Antibody variants against the T6SS immunity protein Tdi1

The target was a bacterial T6SS immunity protein Tdi1 C-terminal domain-containing protein.

Target sequence: MDIIKELNESWGWAGLQALEVVGENDFGNLIIKDVQGRYWRLMPEECSCAVVASDRQALDVLSADQDFLQDWHMAGLTKIAREHCGPLTEGRKYCLKIPGVLGGEYKAENLASAPLHELIRLSGDVARQMQDLPDGAQVKLNVVD

Starting antibody Fv, numbered sequentially along each chain: VH: QVQLQESGPGLVKPSETLSLTCTVSGFTGDFLVVHWVRQAPGKGLEWLGVILNDIVLSYNTPFTSRLTISVDTSKNQFSLKLSSVTAADTAVYYCARQRGRAFDHWGQGTLVTVSS VL: EIVLTQSPDFQSVTPKEKVTITCRASQSISRLLHWYQQKPDQSPKLLIKHRSELVSGIPSRFSGSGSGTDFTLTINSLEAEDAATYYCQQSFVSPRTFGQGTKLEIK

Modelled complex:
Amino acid sequence: MDIIKELNESWGWAGLQALEVVGENDFGNLIIKDVQGRYWRLMPEECSCAVVASDRQALDVLSADQDFLQDWHMAGLTKIAREHCGPLTEGRKYCLKIPGVLGGEYKAENLASAPLHELIRLSGDVARQMQDLPDGAQVKLNVVD
Amino acid sequence: QVQLQESGPGLVKPSETLSLTCTVSGFTGDFLVVHWVRQAPGKGLEWLGVILNDIVLSYNTPFTSRLTISVDTSKNQFSLKLSSVTAADTAVYYCARQRGRAFDHWGQGTLVTVSS
Amino acid sequence: EIVLTQSPDFQSVTPKEKVTITCRASQSISRLLHWYQQKPDQSPKLLIKHRSELVSGIPSRFSGSGSGTDFTLTINSLEAEDAATYYCQQSFVSPRTFGQGTKLEIK
């Protein structure tokens, strides 16, 4: 699966024009370089993708920040996920069964694993559906049985 | 433009069931996350539980045996029922919509007094 | 349960002063800390979400900052209308919890 293609398809509406993935963690968080030389962080578990550094120098400063590194590594959650779900197999990442934006919590029974490309797609779809709509746009509530 | 409005009786007798509704209007998305929060007079805010569409995700632990949150999806009407009430359950009850991770819209609140 | 401890509980303030309110979490909650303002007989109003994101329509004199356990709400030039009770709230895990509140009054 081409991750750059998936990123652009699933998150292009947010302004992402992905060129290169330059970092990843076990929860499928990605650091993504865009075509303008900015760096984004994808957080599938929070259905969030936003610029975190304006250029490589800013990224280097961020990467040396201990508060950022603790938040980035997610070591405590990763330990719980490995214990509860087992070790990751190729192409899979840990995730929340119910994302935080939908009311989900950081606890063991809400942890699972899934293919990275599915996490990118699902997180982008949820985030898009939850953004504020322009005046005059309409979205009907869909109930899935 | 999302609006939430709580309604229900202002007075409930001890040992009976407190029953409230929260009507959500102006919502047009596929996912609606609603929380219930209460505030005893002169006190702070206490979280009660959360529902995603028609699925209750969690109740606050002290309330798990007494609290039921539900929805009538045909009316976009959420319900809160709290059984076996005592004077300690006297509070203003709020419903609130979650956007992102925060509660961005709150109802006006409705005071429920538990008194014999 | 994650306990949020606010400081101070109460502060009498003069208009145009800079005011800081702190919130300390009993464990790391990442950036999942939100601030609400509540005036008497009103429902809470969201001011700051996700530690530092100012909500649309909230005056720019409000700001949020912090780390994973220590968070600050700042009012840079207090106005009389800012007299209210302020609450922090975490959304990291159930139960969602609030700080005990900080009441600001005008001198």
């Amino acid at each position: 699966m081409d991750i750059i293609k998936e990123l652009n398809e699933s998150w292009g509406w947010a302004g992402l024009q992905a060129l290169e993935v330059v970092g990843e963690n076990d929860f499928g968080n990605l650091i993504i370089k865009d075509v303008q030389g900015r760096y984004w962080r994808l957080m599938p578990e929070e259905c969030s993708c936003a610029v975190v550094a304006s250029d490589r120098q800013a990224l280097d400063v961020l990467s040396a920040d201990q508060d950022f590194l603790q938040d980035w590594h997610m070591a405590g959650l990763t330990k719980i996920a490995r214990e509860h779900c087992g070790p990751l197999t190729e192409g899979r990442k840990y995730c929340l069964k119910i994302p935080g934006v939908l009311g989900g919590e950081y606890k063991a029974e809400n942890l699972a694993s899934a293919p990275l490309h599915e996490l990118i797609r699902l997180s982008g779809d949820v985030a898009r559906q939850m953004q504020d709509l322009p005046d005059g746009a309409q979205v009907k509530l869909n109930v899935v049985d | 433009q999302v609006q939430l409005q709580e309604s229900g009786p202002g007075l409930v007798k001890p040992s009976e069931t407190l029953s409230l509704t929260c009507t959500v209007s102006g919502f047009t998305g596929d996912f609606l996350v609603v929380h219930w929060v209460r505030q005893a007079p002169g006190k702070g805010l206490e979280w009660l539980g959360v529902i995603l569409n028609d699925i209750v995700l969690s109740y606050n632990t002290p309330f798990t045996s007494r609290l039921t949150i539900s929805v009538d999806t045909s009316k976009n009407q959420f319900s809160l029922k709290l059984s076996s009430v005592t004077a300690a359950d006297t509070a203003v009850y709020y419903c609130a919509r979650q956007r992102g991770r925060a509660f961005d819209h709150w109802g006006q609140g409705t005071l429920v007094t538990v008194s014999s | 349960e994650i306990v949020l401890t606010q400081s101070p509980d109460f502060q009498s303030v003069t208009p145009k002063e800079k005011v800081t309110i702190t919130c300390r979490a009993s464990q790391s909650i990442s950036r999942l800390l939100h601030w609400y303002q509540q005036k008497p007989d009103q429902s809470p109003k969201l001011l700051i979400k996700h530690r530092s994101e100012l909500v649309s329509g909230i005056p720019s004199r409000f700001s949020g900052s912090g780390s994973g356990t220590d968070f600050t709400l700042t009012i840079n030039s207090l106005e009389a209308e800012d007299a209210a009770t302020y609450y922090c709230q975490q959304s990291f895990v159930s139960p969602r919890t609030f700080g005990q509140g900080t009441k600001l009054e005008i001198k």

All structures and effects on binding described here were computed, not measured.

The first design, heavy-chain L57W in CDR-H2, ranked worse than the starting antibody. Leu57 had rested against target Gly103, and the tryptophan variant could not be placed reliably on the target. Glycine has no side chain, so a partner must fit directly against its backbone, and a broad, rigid indole may have done that less well than leucine. The starting antibody remained the current lead.

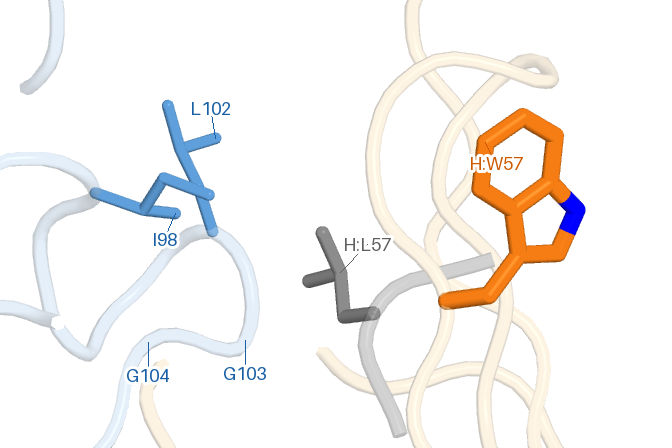
Heavy-chain L57W laid onto the earlier design's pose near target Ile98, Leu102, Gly103 and Gly104, with the old side chain gray, the new one orange and target residues blue. Here and below, any dashes link polar atoms that lie close in one sampled model; the discussion ignores those that don't recur across predictions.

Heavy-chain V33H, in CDR-H1, brought a large predicted loss. Valine had made a hydrophobic contact with target Leu102, whereas the histidine version gave no dependable model of the complex. Histidine is both bigger and more polar, and either property could have been a liability beside a leucine.

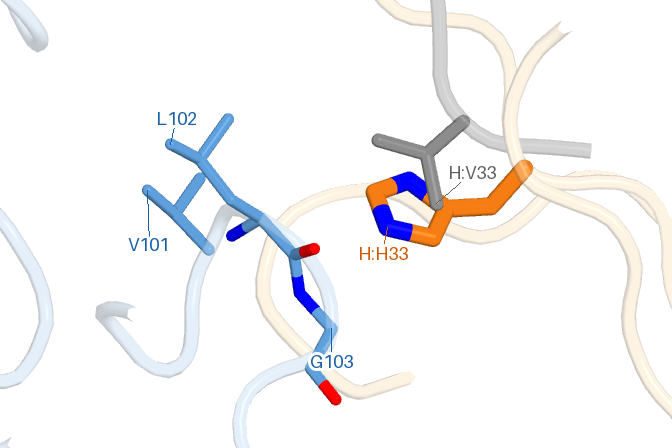
Heavy-chain V33H with target Val101, Leu102 and Gly103.

With heavy-chain V33F, predicted affinity decreased relative to the current lead. The binding geometry was too uncertain to say whether the contact with target Leu102 survived. Phenylalanine is nonpolar like valine, so the result suggested that size and shape mattered here as well as hydrophobicity.

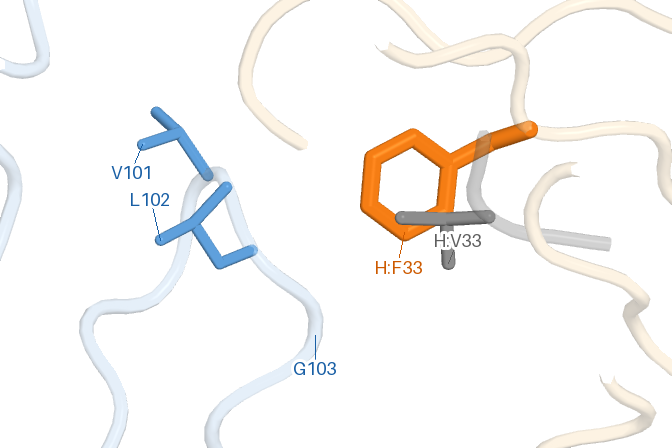
Heavy-chain V33F beside target Val101, Leu102 and Gly103.

The design carrying heavy-chain G100M, in CDR-H3, ranked far worse. The antibody's glycine had only grazed the target's Gly100 and Val101, and no trustworthy arrangement emerged with methionine. A light contact does not always mean spare room: glycine may have let the loops approach closely, or allowed a backbone bend that other residues resist.

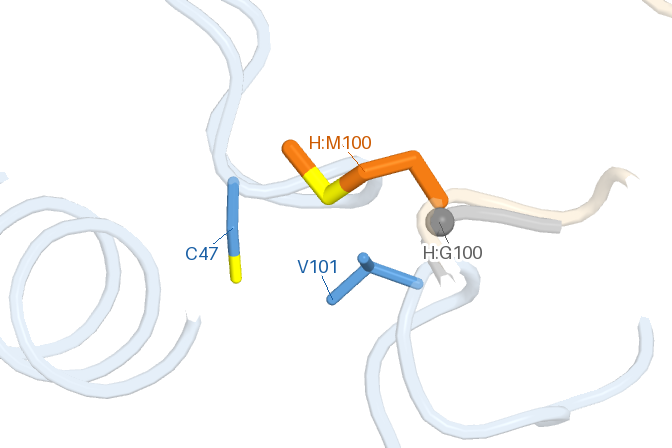
Heavy-chain G100M with target Cys47 and Val101.

Putting leucine at the same position, heavy-chain G100L, decreased predicted affinity sharply. Glycine's glancing approach to the target loop again gave way to an uncertain complex. With both flexible methionine and branched leucine faring badly, the likelier problem was added bulk or the loss of glycine's backbone freedom. Heavy-chain Gly100 stayed.

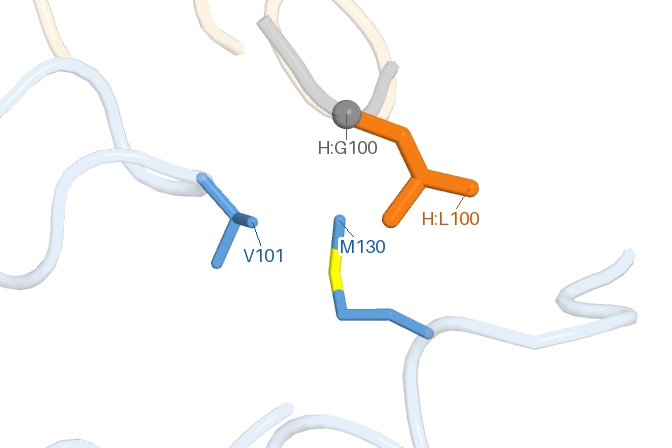
Heavy-chain G100L with target Val101 and Met130.

Heavy-chain V33Y produced a large predicted loss. No well-defined contact could be assigned in place of valine's packing against target Leu102. Tyrosine adds a hydroxyl to the phenylalanine ring, and its result, together with histidine's, suggested that a ring was costly here and a ring bearing polar atoms more so.

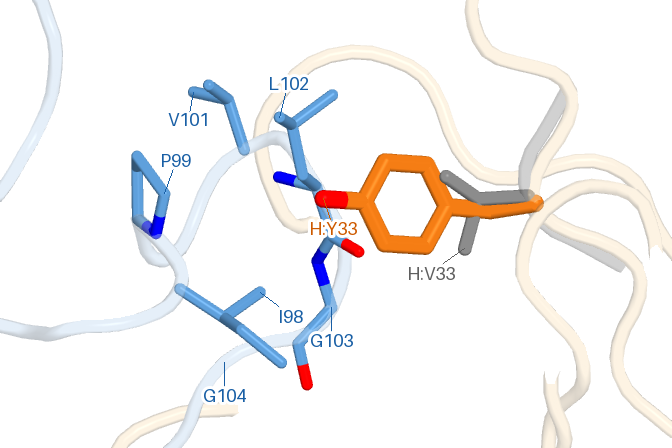
Heavy-chain V33Y laid onto the earlier design's pose, with target Ile98, Pro99 and Val101 through Gly104.

Heavy-chain D30N, in CDR-H1, ranked far better than the current lead. Aspartate had lain against target Val139. Asparagine instead hydrogen-bonded to target Gln129, and the backbones of these residues formed a hydrogen bond as well. Nearby, heavy-chain Thr28 gained packing against target Leu133.

Asparagine is nearly the same size as aspartate, but it is neutral and its side chain can donate hydrogen bonds. Removing a charge from beside hydrophobic residues while adding a donor plausibly let the loop settle more favorably. This design became the current lead, and D30N was carried forward.

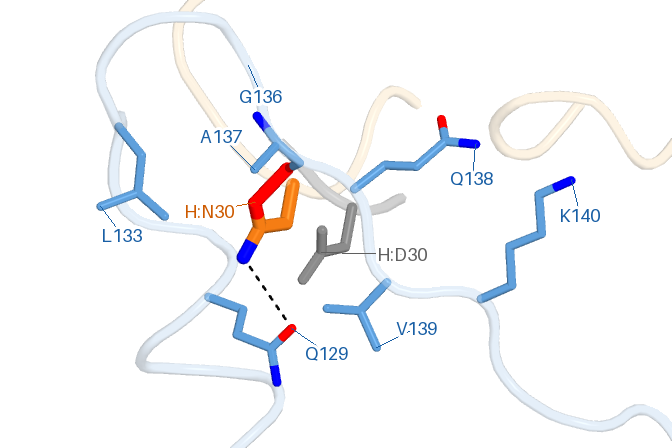
Heavy-chain D30N with target Gln129, Leu133 and Gly136 through Lys140.

On that background, heavy-chain L57E caused a steep decrease in predicted affinity. In the current lead, Leu57 touched target Ile98 as well as Gly103, while the glutamate variant had no reliable placement. A carboxylate is costly to strip of water, and this largely nonpolar patch probably offered little in return.

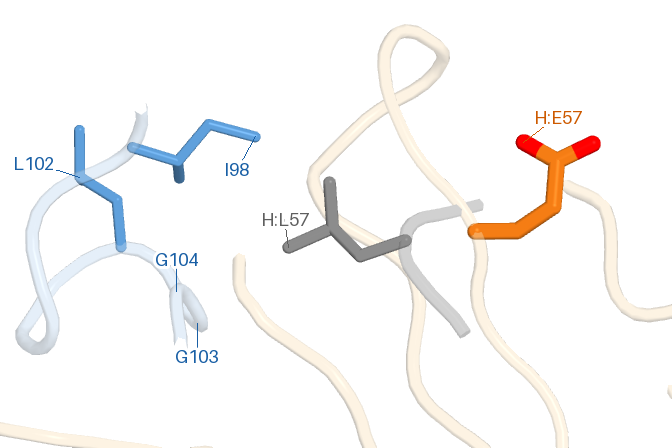
Heavy-chain L57E laid onto the earlier design's pose, near target Ile98, Leu102, Gly103 and Gly104.

Heavy-chain G29N, in CDR-H1, left predicted affinity about the same. Glycine had brushed target Gln129, Gln131 and Leu133. Asparagine hydrogen-bonded to the backbone of target Met130 and Gln131, packed against Met130 and made a hydrogen bond to Asp132, while heavy-chain Asn30 picked up a contact with target Asn142. The richer contacts did not explain the flat result, although new hydrogen bonds often only repay those given up with water. The change was not kept.

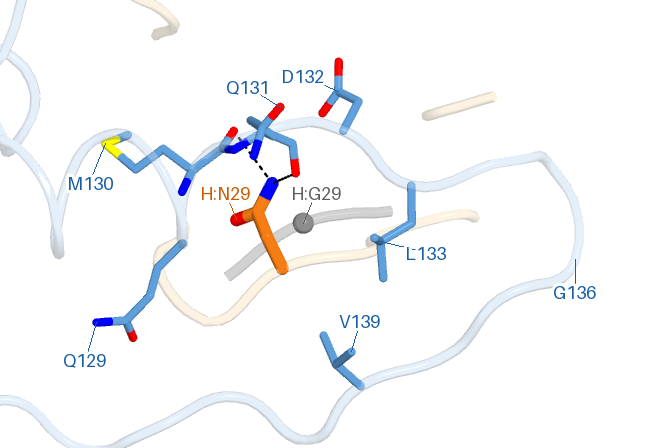
Heavy-chain G29N with target Gln129 through Leu133, Gly136 and Val139.

Heavy-chain V33Y was then tried alongside D30N, and it ranked far worse than the current lead. As before, valine had sat against target Leu102 and the tyrosine complex was poorly defined. The change at nearby position 30 had apparently made no room for the ring.

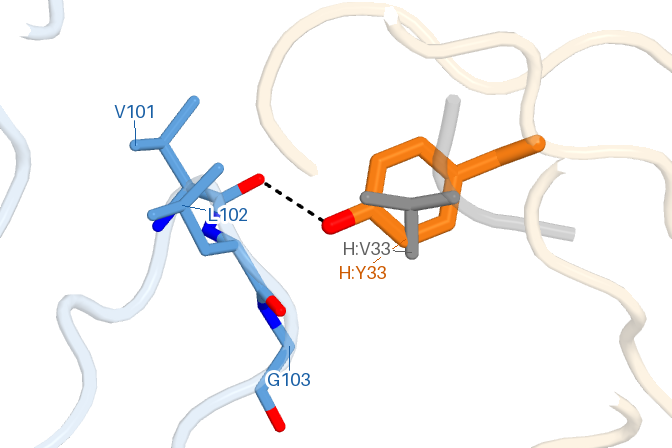
Heavy-chain V33Y with target Val101, Leu102 and Gly103.

For heavy-chain L57Y, the outcome was a large predicted loss. Leucine's packing against target Ile98 and Gly103 had no dependable counterpart in the new model. Tryptophan, glutamate and tyrosine had now all ranked below leucine, which pointed to a preference for a medium-sized aliphatic side chain.

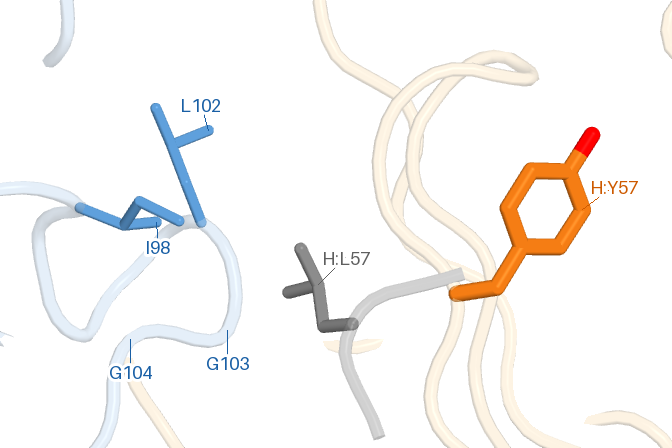
Heavy-chain L57Y beside target Ile98, Leu102, Gly103 and Gly104.

The design with heavy-chain R99K, in CDR-H3, ranked about level with the current lead. In that lead's model, arginine made only marginal contact with target Met130 and Asp132, though it had formed a salt bridge to Asp132 in the starting complex. Lysine formed a salt bridge to the same aspartate. Both residues put a positive charge near it, which may be why they were roughly interchangeable. Arginine was retained.

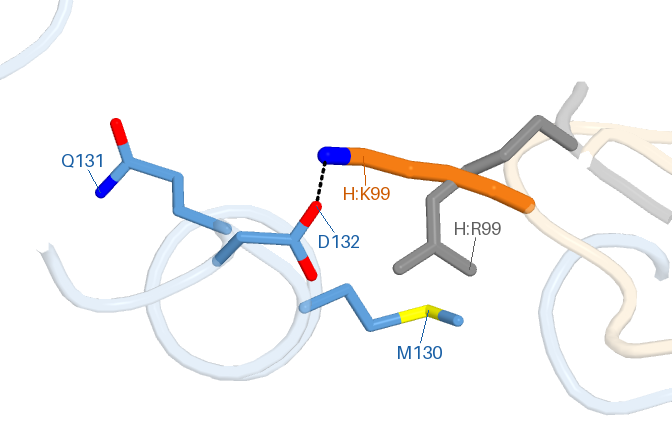
Heavy-chain R99K with target Met130, Gln131 and Asp132.

Heavy-chain R101T, also in CDR-H3, gave a predicted gain. Arginine had packed against target Glu46 and Gly100, formed a salt bridge with Glu46 and hydrogen-bonded to the backbone of target Gly104. Threonine kept only the packing against target Gly100, but contacts shifted elsewhere. Light-chain Arg31 took up a salt bridge with target Glu46, heavy-chain Arg97 gained one with target Asp132, and heavy-chain Gln98 gained a hydrogen bond to the backbone of target Val101.

In exchange, light-chain Phe92 lost its contact with target Leu77, and target Glu105 lost a hydrogen bond from light-chain Ser94 and its salt bridge with light-chain Arg96. The smaller residue may have let the whole interface seat better, though no single contact could be credited. R101T joined D30N in the current lead.

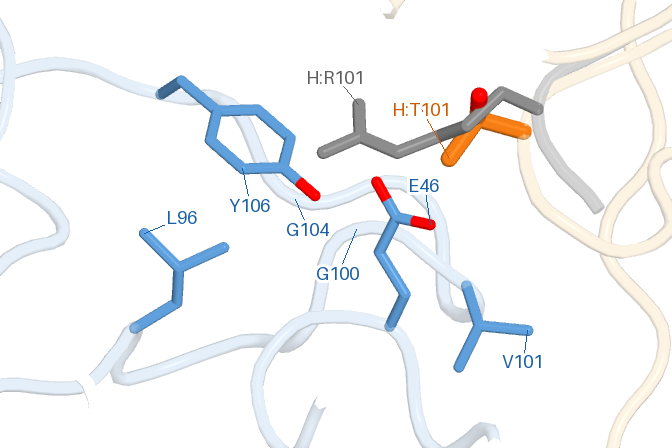
Heavy-chain R101T with target Glu46, Leu96, Gly100, Val101, Gly104 and Tyr106.

With light-chain S30M, in CDR-L1, predicted affinity increased. In the current lead, serine had scarcely reached target Asp71, whereas methionine lay against target Met74, Leu77 and Tyr106. Its long, flexible, nonpolar side chain probably suited a hydrophobic patch that serine was too short and polar to use. The change was kept.

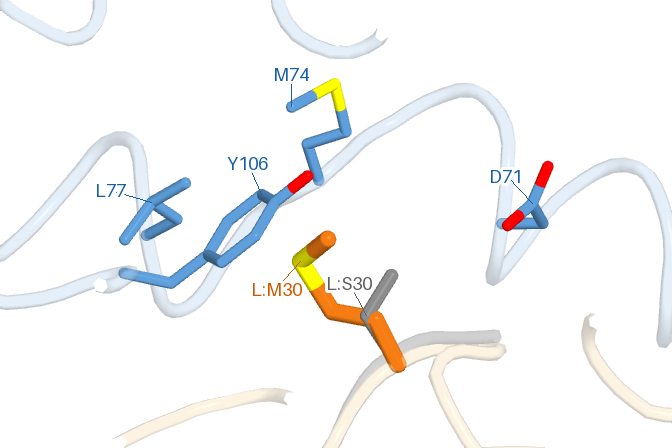
Light-chain S30M with target Asp71, Met74, Leu77 and Tyr106.

The best design overall combined heavy-chain D30N and R101T with light-chain S30M. It ranked far better than the starting antibody, and its interface was predicted with confidence.

Its sequence: VH: QVQLQESGPGLVKPSETLSLTCTVSGFTGNFLVVHWVRQAPGKGLEWLGVILNDIVLSYNTPFTSRLTISVDTSKNQFSLKLSSVTAADTAVYYCARQRGTAFDHWGQGTLVTVSS VL: EIVLTQSPDFQSVTPKEKVTITCRASQSIMRLLHWYQQKPDQSPKLLIKHRSELVSGIPSRFSGSGSGTDFTLTINSLEAEDAATYYCQQSFVSPRTFGQGTKLEIK

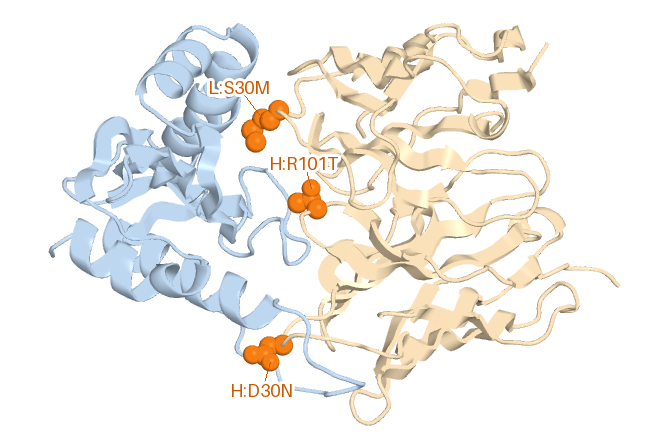
The whole final complex, with the target pale blue, the antibody pale orange and the side chains that differ from the start as orange spheres.

Taken together, the predictions favored a close fit around the target loop from Gly100 to Tyr106. Hydrophobic heavy-chain Phe31, Val33 and Leu52 gathered around target Leu102, aliphatic heavy-chain Leu57 covered target Gly103, and compact heavy-chain Thr101 met target Gly100. Heavy-chain Gln98 and light-chain Arg96 supplied hydrogen bonds to the loop's backbone. Light-chain Leu32 and Phe92 packed against target Tyr106, while the backbones of light-chain Phe92 and Ser94 bonded to target Tyr106 and Glu105, respectively.

Around that core, the models favored a neutral amide at heavy-chain position 30 for target Gln129, and a long nonpolar side chain at light-chain position 30 for the patch around target Met74. Positive charges met the target's acids, with heavy-chain Arg97 and Arg99 at Asp132 and light-chain Arg31 at Glu46 and Asp71. Lysine served about as well at heavy-chain position 99.

On the heavy chain, the predictions argued against rings at position 33, aromatic or acidic residues at 57, and bulky replacements for Gly100. They also gave no reason to choose a side chain simply because it made more contacts, since asparagine at heavy-chain position 29 brought no clear gain and threonine at 101 outranked the better-connected arginine.